The site on this ArsR family transcriptional regulator poses a mixed chemical problem: aromatic and aliphatic side chains lie among acidic and basic ones, across helices, strands and loops. A binder has to cover the nonpolar surface while accommodating the charges beside it.

Target sequence: MPNDDVIQARGRALSSPVRLRILRLCLHAERTNKEIAEALELNPATALHHVRTLLGTGFLAAGTPRTGNRGAKEIPYRATGLSWKASLPEGTNMVFVETFLQEIEGLPPSDIEVVRMGLCLNEENRRILMDKLRAVFDDYALRGPDPDGTPTSLMLAHHRDRTSEKLSGDLTS

Starting minibinder, 64 residues: SYYEEFRRRLENSGELNAEESDIYFQELLKLLEEGKINWAEFDELFKILFRKHKREKGQWFNYI

A model of the two together, with the target as the first chain:
Amino acid sequence: MPNDDVIQARGRALSSPVRLRILRLCLHAERTNKEIAEALELNPATALHHVRTLLGTGFLAAGTPRTGNRGAKEIPYRATGLSWKASLPEGTNMVFVETFLQEIEGLPPSDIEVVRMGLCLNEENRRILMDKLRAVFDDYALRGPDPDGTPTSLMLAHHRDRTSEKLSGDLTS
Amino acid sequence: SYYEEFRRRLENSGELNAEESDIYFQELLKLLEEGKINWAEFDELFKILFRKHKREKGQWFNYI
Repeated sequence: MPNDDVIQARGRALSSPVRLRILRLCLHAERTNKEIAEALELNPATALHHVRTLLGTGFLAAGTPRTGNRGAKEIPYRATGLSWKASLPEGTNMVFVETFLQEIEGLPPSDIEVVRMGLCLNEENRRILMDKLRAVFDDYALRGPDPDGTPTSLMLAHHRDRTSEKLSGDLTS
Repeated sequence: SYYEEFRRRLENSGELNAEESDIYFQELLKLLEEGKINWAEFDELFKILFRKHKREKGQWFNYI
């Protein structure tokens, strides 16, 4: 296992909806701080602070500086993929839910497709279902962007149905 | 080339635990940062590294 200080620093770096959104913007294309700040409606200094945190932990990497407007050098940044395999502290993923809620806020119904399903599965069948879903996500994860593609976002959340469990515990097995 | 040497090392390795995978990733990132490989080469090597990484049972990767 990587040492605990590295794991905690990485967890802190990803425990911010804005940094997750920066990583998303940089996932398939290099972006400059100006582009990031404009897309997220951030003060450029605030965006740069977040970028530096992501650079320092390895979630972003800087590309070759390029000449920008008026001849100034601009640094393009891109996500490295570290988030896919990094060991992270327990509970780090809860910020993904917060980020999802921020991203869908204000979207018209036509822009979001929602599926809701209640299930009653034993442990073996739950594992089978989750393995199938993981296989689908893994299959698409290494796919490069389609040249004519439109950005799309998926989130999957599965949880124990604690409310239903209260009644199941009262029933004869 | 740096790409071919690194690819050969990865292809010759077995499954990687989290610590081993992180060591390889840091080396890969350093090659990119030093300009010894480009992003296209980085992405190809990262795919190999990703497939070599031993996933803990039931683990989800954070695809962002």

All complexes were modeled, so the structures and binding outcomes are predictions rather than measurements. The starting design met the target through its second helix, third helix and C-terminal loop. It served as the first running best, and each mutant was built on the running best of the moment.

## Mutant 1: Q26E/R55H

Binder Q26, in helix 2, grazed target R10. Binder R55, in the loop, formed a salt bridge with target D138 but lay against the like-charged R134. Versus the running best, the Q26E/R55H mutant was predicted to be the stronger binder, and both changes were carried forward.

E26 still only grazed R10, and H55 lightly touched R134 and D138. Elsewhere, binder K47 gained a hydrogen bond to the backbone of target L142, while some loop contacts were lost. Less positive charge near the target's arginines may have helped, although neither change was isolated.

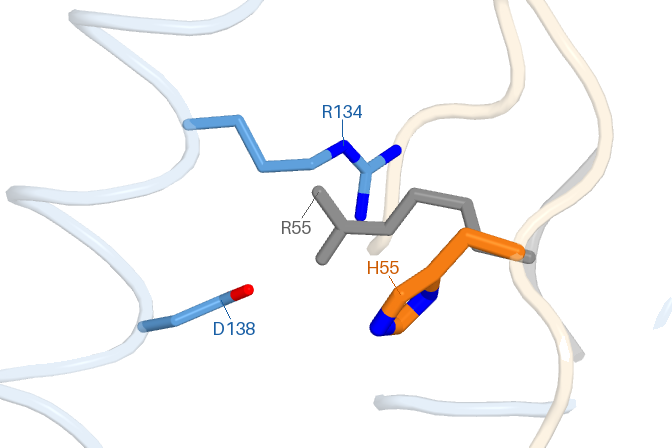
R55H near target R134 and D138, with the old side chain gray, the new one orange and target residues blue. Here and below, any dashes link polar atoms that lie close in one sampled model; the text counts only contacts that most of the models share.

## Mutant 2: L29F/F42L

Binder L29, in helix 2, skimmed target G58, A61 and T80, while F42, in helix 3, rested on T80. With L29F/F42L, the binder was expected to bind the target far less avidly.

The mutant could not be placed reliably on the target, so no contacts explained the loss. Crowding at position 29 and lost packing at 42 were both possible.

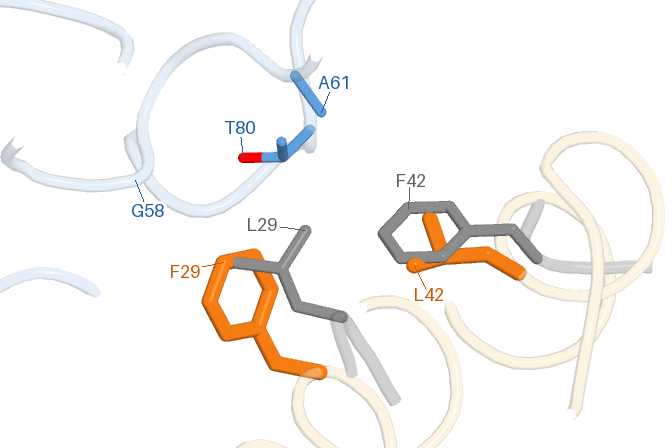
L29F/F42L near target G58, A61 and T80.

## Mutant 3: F42I/I64F

Binder F42 lay on target T80. The terminal I64 packed against target L23 and S83, and its backbone hydrogen-bonded to R24. Carrying F42I/I64F, the binder was predicted to bind much worse than the running best.

Again, no dependable binding geometry emerged. The shared loss of F42 cast suspicion on that position, but a bulkier terminus could also have contributed.

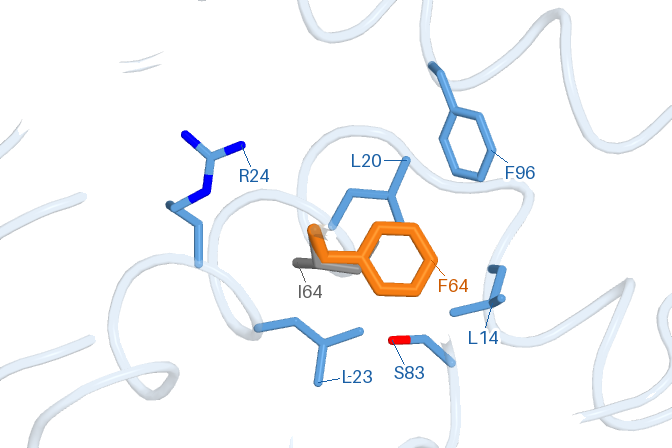
I64F among target L20, L23, R24, S83 and F96.

## Mutant 4: E19M/R51M

Binder E19, in helix 2, lay against target M1 and hydrogen-bonded to its backbone, while R51, in helix 3, leaned on target L142. E19M/R51M appeared inconsequential for predicted binding and was not retained.

M19 kept the packing without the hydrogen bond, and M51 only brushed L142. Neither original charge seemed essential, unless the changes offset each other.

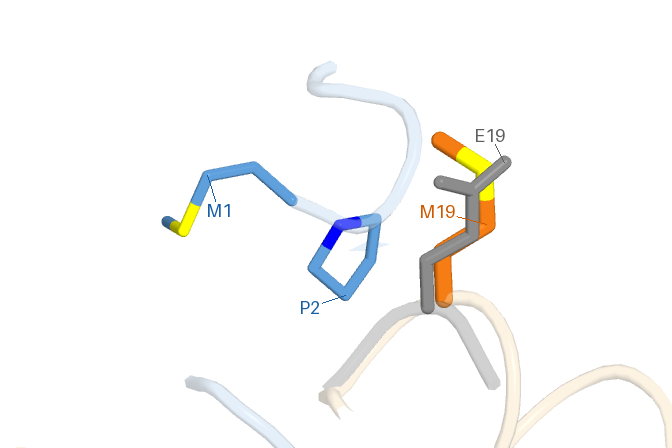
E19M beside target M1 and P2.

## Mutant 5: F50Y

Binder F50, in helix 3, packed against target W84, D138 and L142. Per the model, F50Y probably enhanced recognition of the target, and it joined Q26E/R55H in the running best.

Y50 preserved that packing and added a hydrogen bond to D138, although binder F61 lost contact with W84. Tyrosine likely suited this spot because its ring covered nonpolar surface while its hydroxyl gave the adjacent carboxylate a partner.

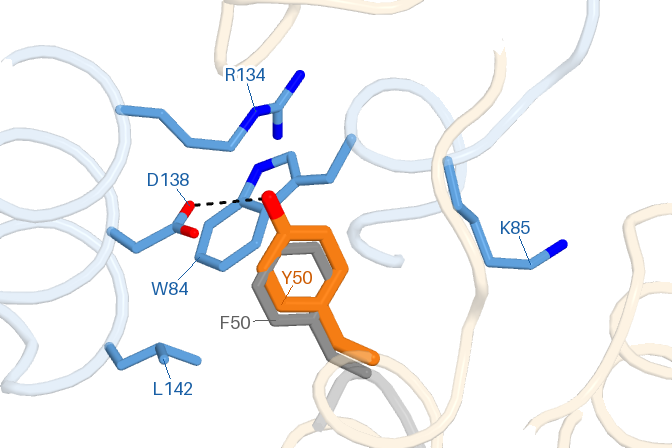
F50Y with target W84, D138 and L142.

## Mutant 6: F42L/F46H

In helix 3, binder F42 contacted target T80, and F46 covered target G81 and W84. F42L/F46H gave what was likely a far poorer binder than the running best in the model.

L42 scarcely reached T80, whereas H46 kept the partners of F46. Looser packing at 42, a more polar ring at 46, or both could account for the decline.

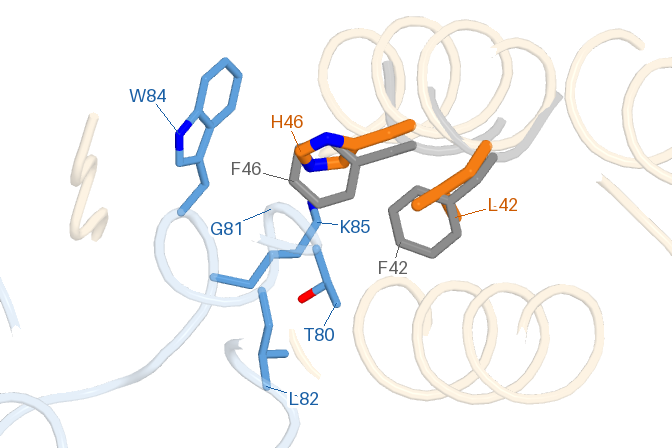
F42L/F46H near target T80, G81 and W84.

## Mutant 7: E19G/E26Q

In the running best, binder E19 only grazed target M1 and P2, and E26 grazed target R10. Versus that design, the E19G/E26Q mutant was computed to be the weaker binder.

Both new residues kept those faint contacts, but the salt bridge from binder D22 to target K85 disappeared, as did backbone hydrogen bonds from binder Y63 and I64. Glycine may have loosened helix 2, or restoring Q26 may have removed an attraction to R10.

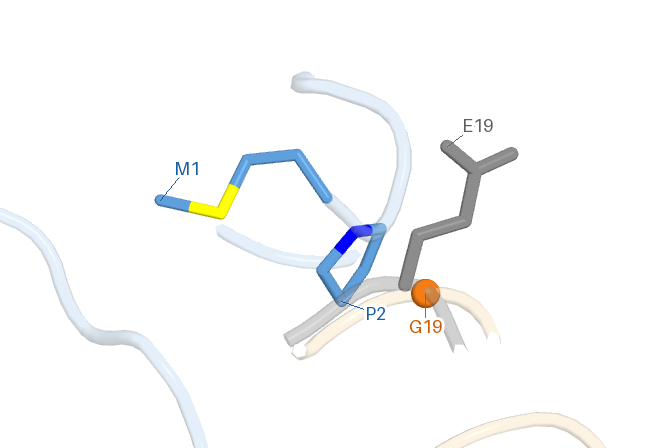
E19G beside target M1 and P2.

## Mutant 8: F25Y/L32V

In helix 2, binder F25 sat on target T80 and L82, and L32 just reached target A61. With F25Y/L32V, the model suggested, the binder might well bind the target far less avidly.

Y25 hydrogen-bonded to the side chain and backbone of T80, while V32 had no lasting contact. Binder D22 lost its salt bridge to target R10, and binder W39 its hydrogen bond to target E30. The new bonds may have come at the expense of the surrounding fit, but this mutant could not separate the changes.

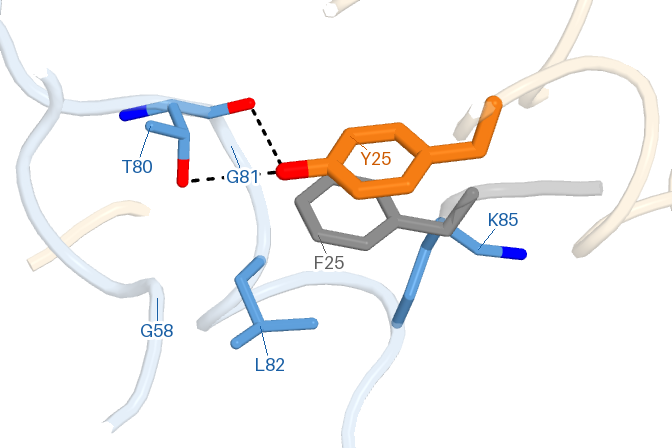
F25Y with target T80, L82 and K85.

## Mutant 9: A18W/W60D

Binder A18, in helix 2, touched target P2, and W60, in the loop, lay across target M130 and R134. Carrying A18W/W60D, the binder was predicted to bind worse than the running best.

W18 reached target P2, I7 and S87, while D60 traded the former packing for a hydrogen bond to target N93. Losing the large ring at 60 plausibly outweighed any gain at 18, though W18 may have carried its own cost.

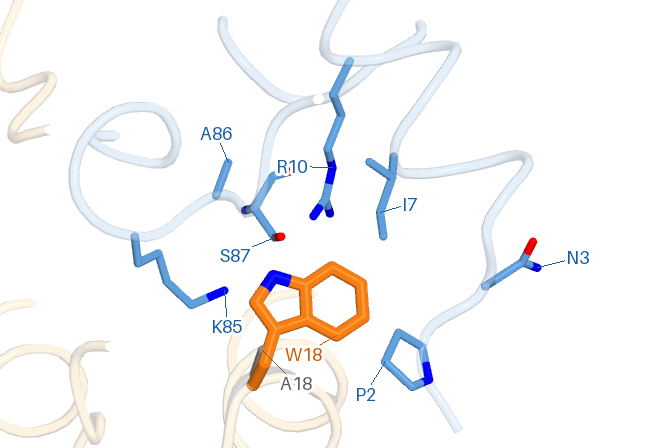
A18W near target P2, I7 and S87.

## Mutant 10: D22E

Binder D22, in helix 2, formed salt bridges with target R10 and K85. D22E appeared strongly detrimental to predicted binding.

E22 kept the bridge to R10 and touched target P2 but no longer paired with K85, and binder F25 came off target T80. Since the charge was unchanged, the extra methylene probably put the carboxylate out of position to serve both basic residues.

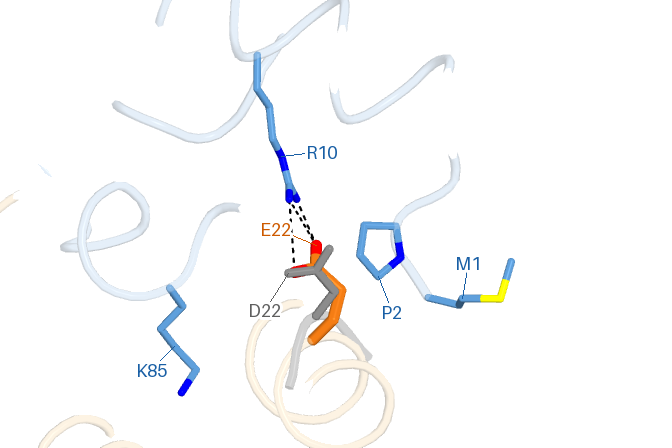
D22E with target P2, R10 and K85.

## Mutant 11: F25Y

Binder F25, which rested on target T80 and L82, was now changed alone. Per the model, F25Y probably impaired recognition of the target severely.

Y25 stayed on L82 but replaced its packing on T80 with a hydrogen bond, and binder K47, H53 and Y63 lost contacts. F25Y thus sufficed for a large loss without L32V. Unlike at position 50, the hydroxyl seemed to disturb the seating of the ring.

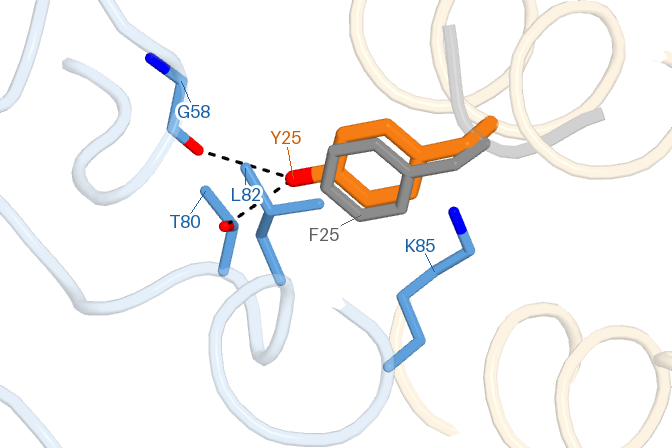
F25Y near target G58, T80, L82 and K85.

## Mutant 12: I64L

Binder I64 contacted target L23 and S83 and hydrogen-bonded to R24 through its backbone. I64L gave a binder predicted to be on par with the running best, so I64 stayed.

L64 retained these interactions and also reached target L27. This patch apparently accepted either aliphatic shape, and the added contact brought no evident benefit.

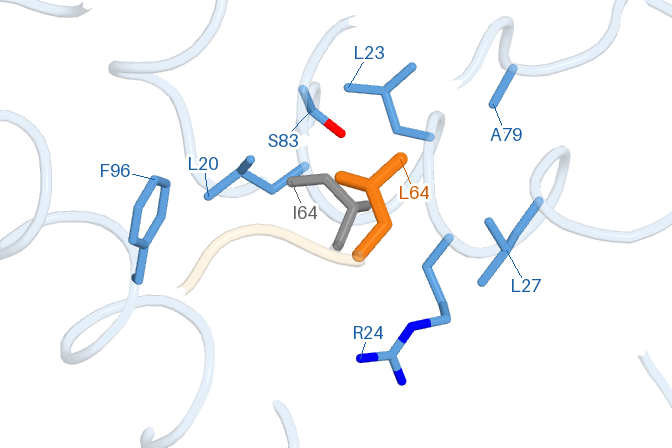
I64L among target L23, R24, L27 and S83.

## Mutant 13: F25L

The ring of binder F25 spanned target T80 and L82. Versus the running best, the F25L mutant was predicted to be much the weaker binder.

L25 packed against target L82 and K85 but left T80, which binder L29 now contacted. Hydrophobicity alone seemed insufficient, probably because leucine lacked the reach and flat face of phenylalanine.

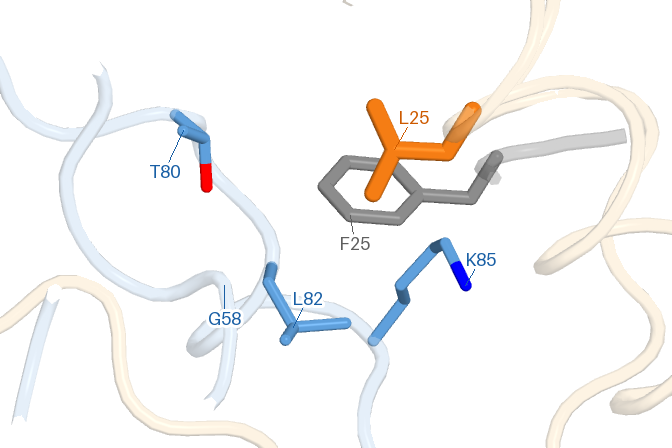
F25L with target T80, L82 and K85.

## Mutant 14: W39Q

Binder W39, in helix 3, hydrogen-bonded to target E30 and covered A61, R78 and T80. With W39Q, the binder was expected to bind the target much less avidly.

Q39 kept only the contact with R78. Glutamine can donate hydrogen bonds, but it presumably could not replace an indole that supplied broad packing and a rigidly positioned donor together.

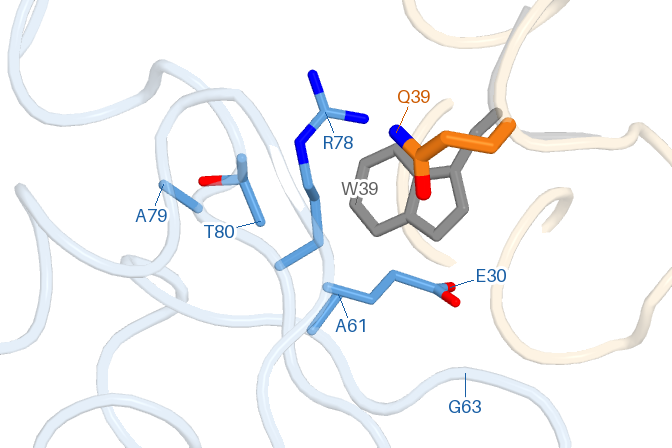
W39Q near target E30, A61, R78 and T80.

## Mutant 15: F25E

Binder F25 presented a nonpolar face to target T80 and L82. Carrying F25E, the binder was computed to bind far worse than the running best.

E25 touched L82 and formed a salt bridge with target K85, but it left T80, and binder D22 lost its own bridge to K85. The change therefore seemed to swap one ion pair for another while giving up aromatic packing.

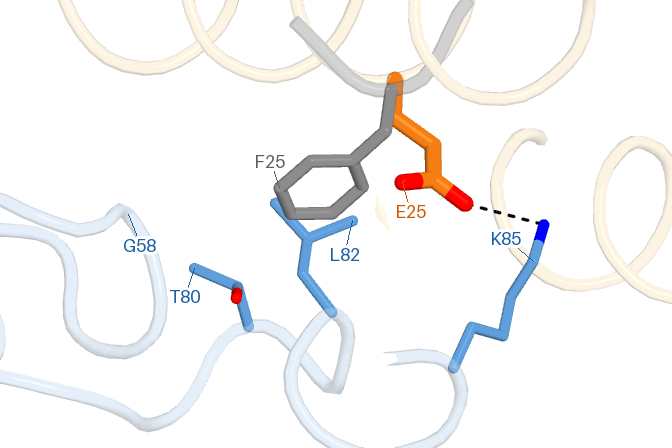
F25E beside target T80, L82 and K85.

## Mutant 16: D22I

The carboxylate of binder D22 paired with target R10 and K85. D22I appeared highly detrimental to modeled binding.

I22 packed against target P2 and K85 without either salt bridge. Hydrogen bonds from binder S21 to K85 and from binder W39 to target E30 also vanished. Nonpolar contact was probably a poor substitute for an acid between two positive charges.

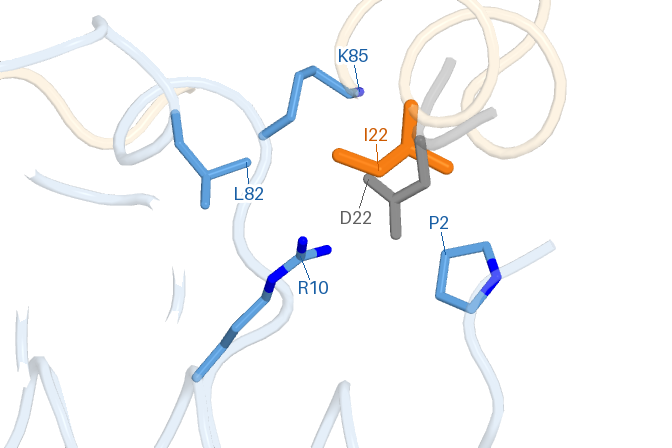
D22I with target P2, R10 and K85.

## Mutant 17: F42L/I64L

Binder F42 rested on target T80, and I64 on target L23 and S83. F42L/I64L gave a binder predicted to be far poorer than the running best.

L64 made the same contacts as in mutant 12, while L42 barely reached T80. Because I64L alone had been neutral, the loss pointed to F42L, probably through weakened packing on T80. This agreed with the large declines in every other mutant lacking F42.

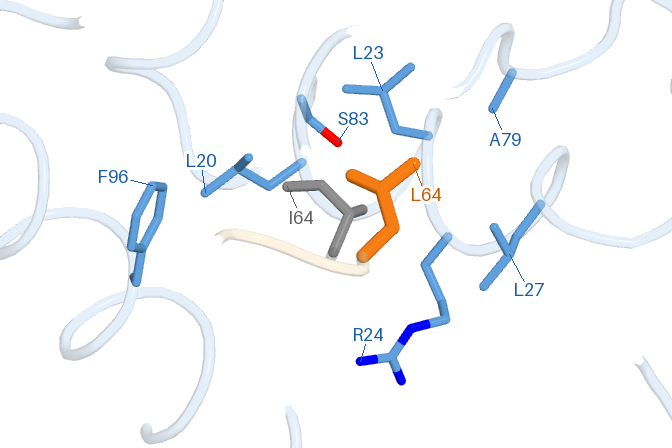
I64L near target L23, R24, L27 and S83.

## The final design and the target's preferences

The overall best was mutant 5, which carried Q26E/F50Y/R55H and was predicted to bind better than the starting design, with a confidently modeled interface.

Final sequence: SYYEEFRRRLENSGELNAEESDIYFEELLKLLEEGKINWAEFDELFKILYRKHKHEKGQWFNYI

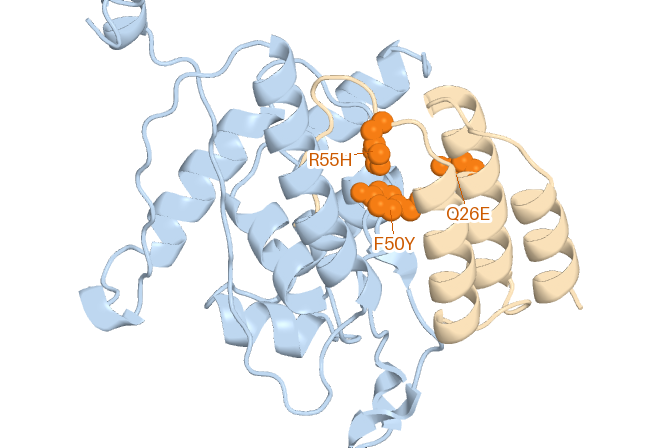
The final complex, with the target pale blue, the binder pale orange and the side chains changed by Q26E/F50Y/R55H as orange spheres.

The predictions favored an aromatic cluster around target T80: phenylalanine at binder positions 25 and 42, and tryptophan at 39, which also hydrogen-bonded to target E30. They favored a short acid at binder position 22, between target R10 and K85, and tyrosine at 50, beside target W84 and D138. Binder E26 and H55 were favored as a pair, and position 64 accepted isoleucine or leucine. Support for binder F46 and W60 came only from double mutants, while D43, F61, N62 and Y63 made interface contacts but were never varied.

The predictions argued against a hydroxyl, a charge or a smaller aliphatic side chain at binder position 25, against removing the rings at 39 or 42, and against lengthening the acid at 22 or making it nonpolar. A new polar contact was favored where it supplemented existing packing, and disfavored where it displaced it.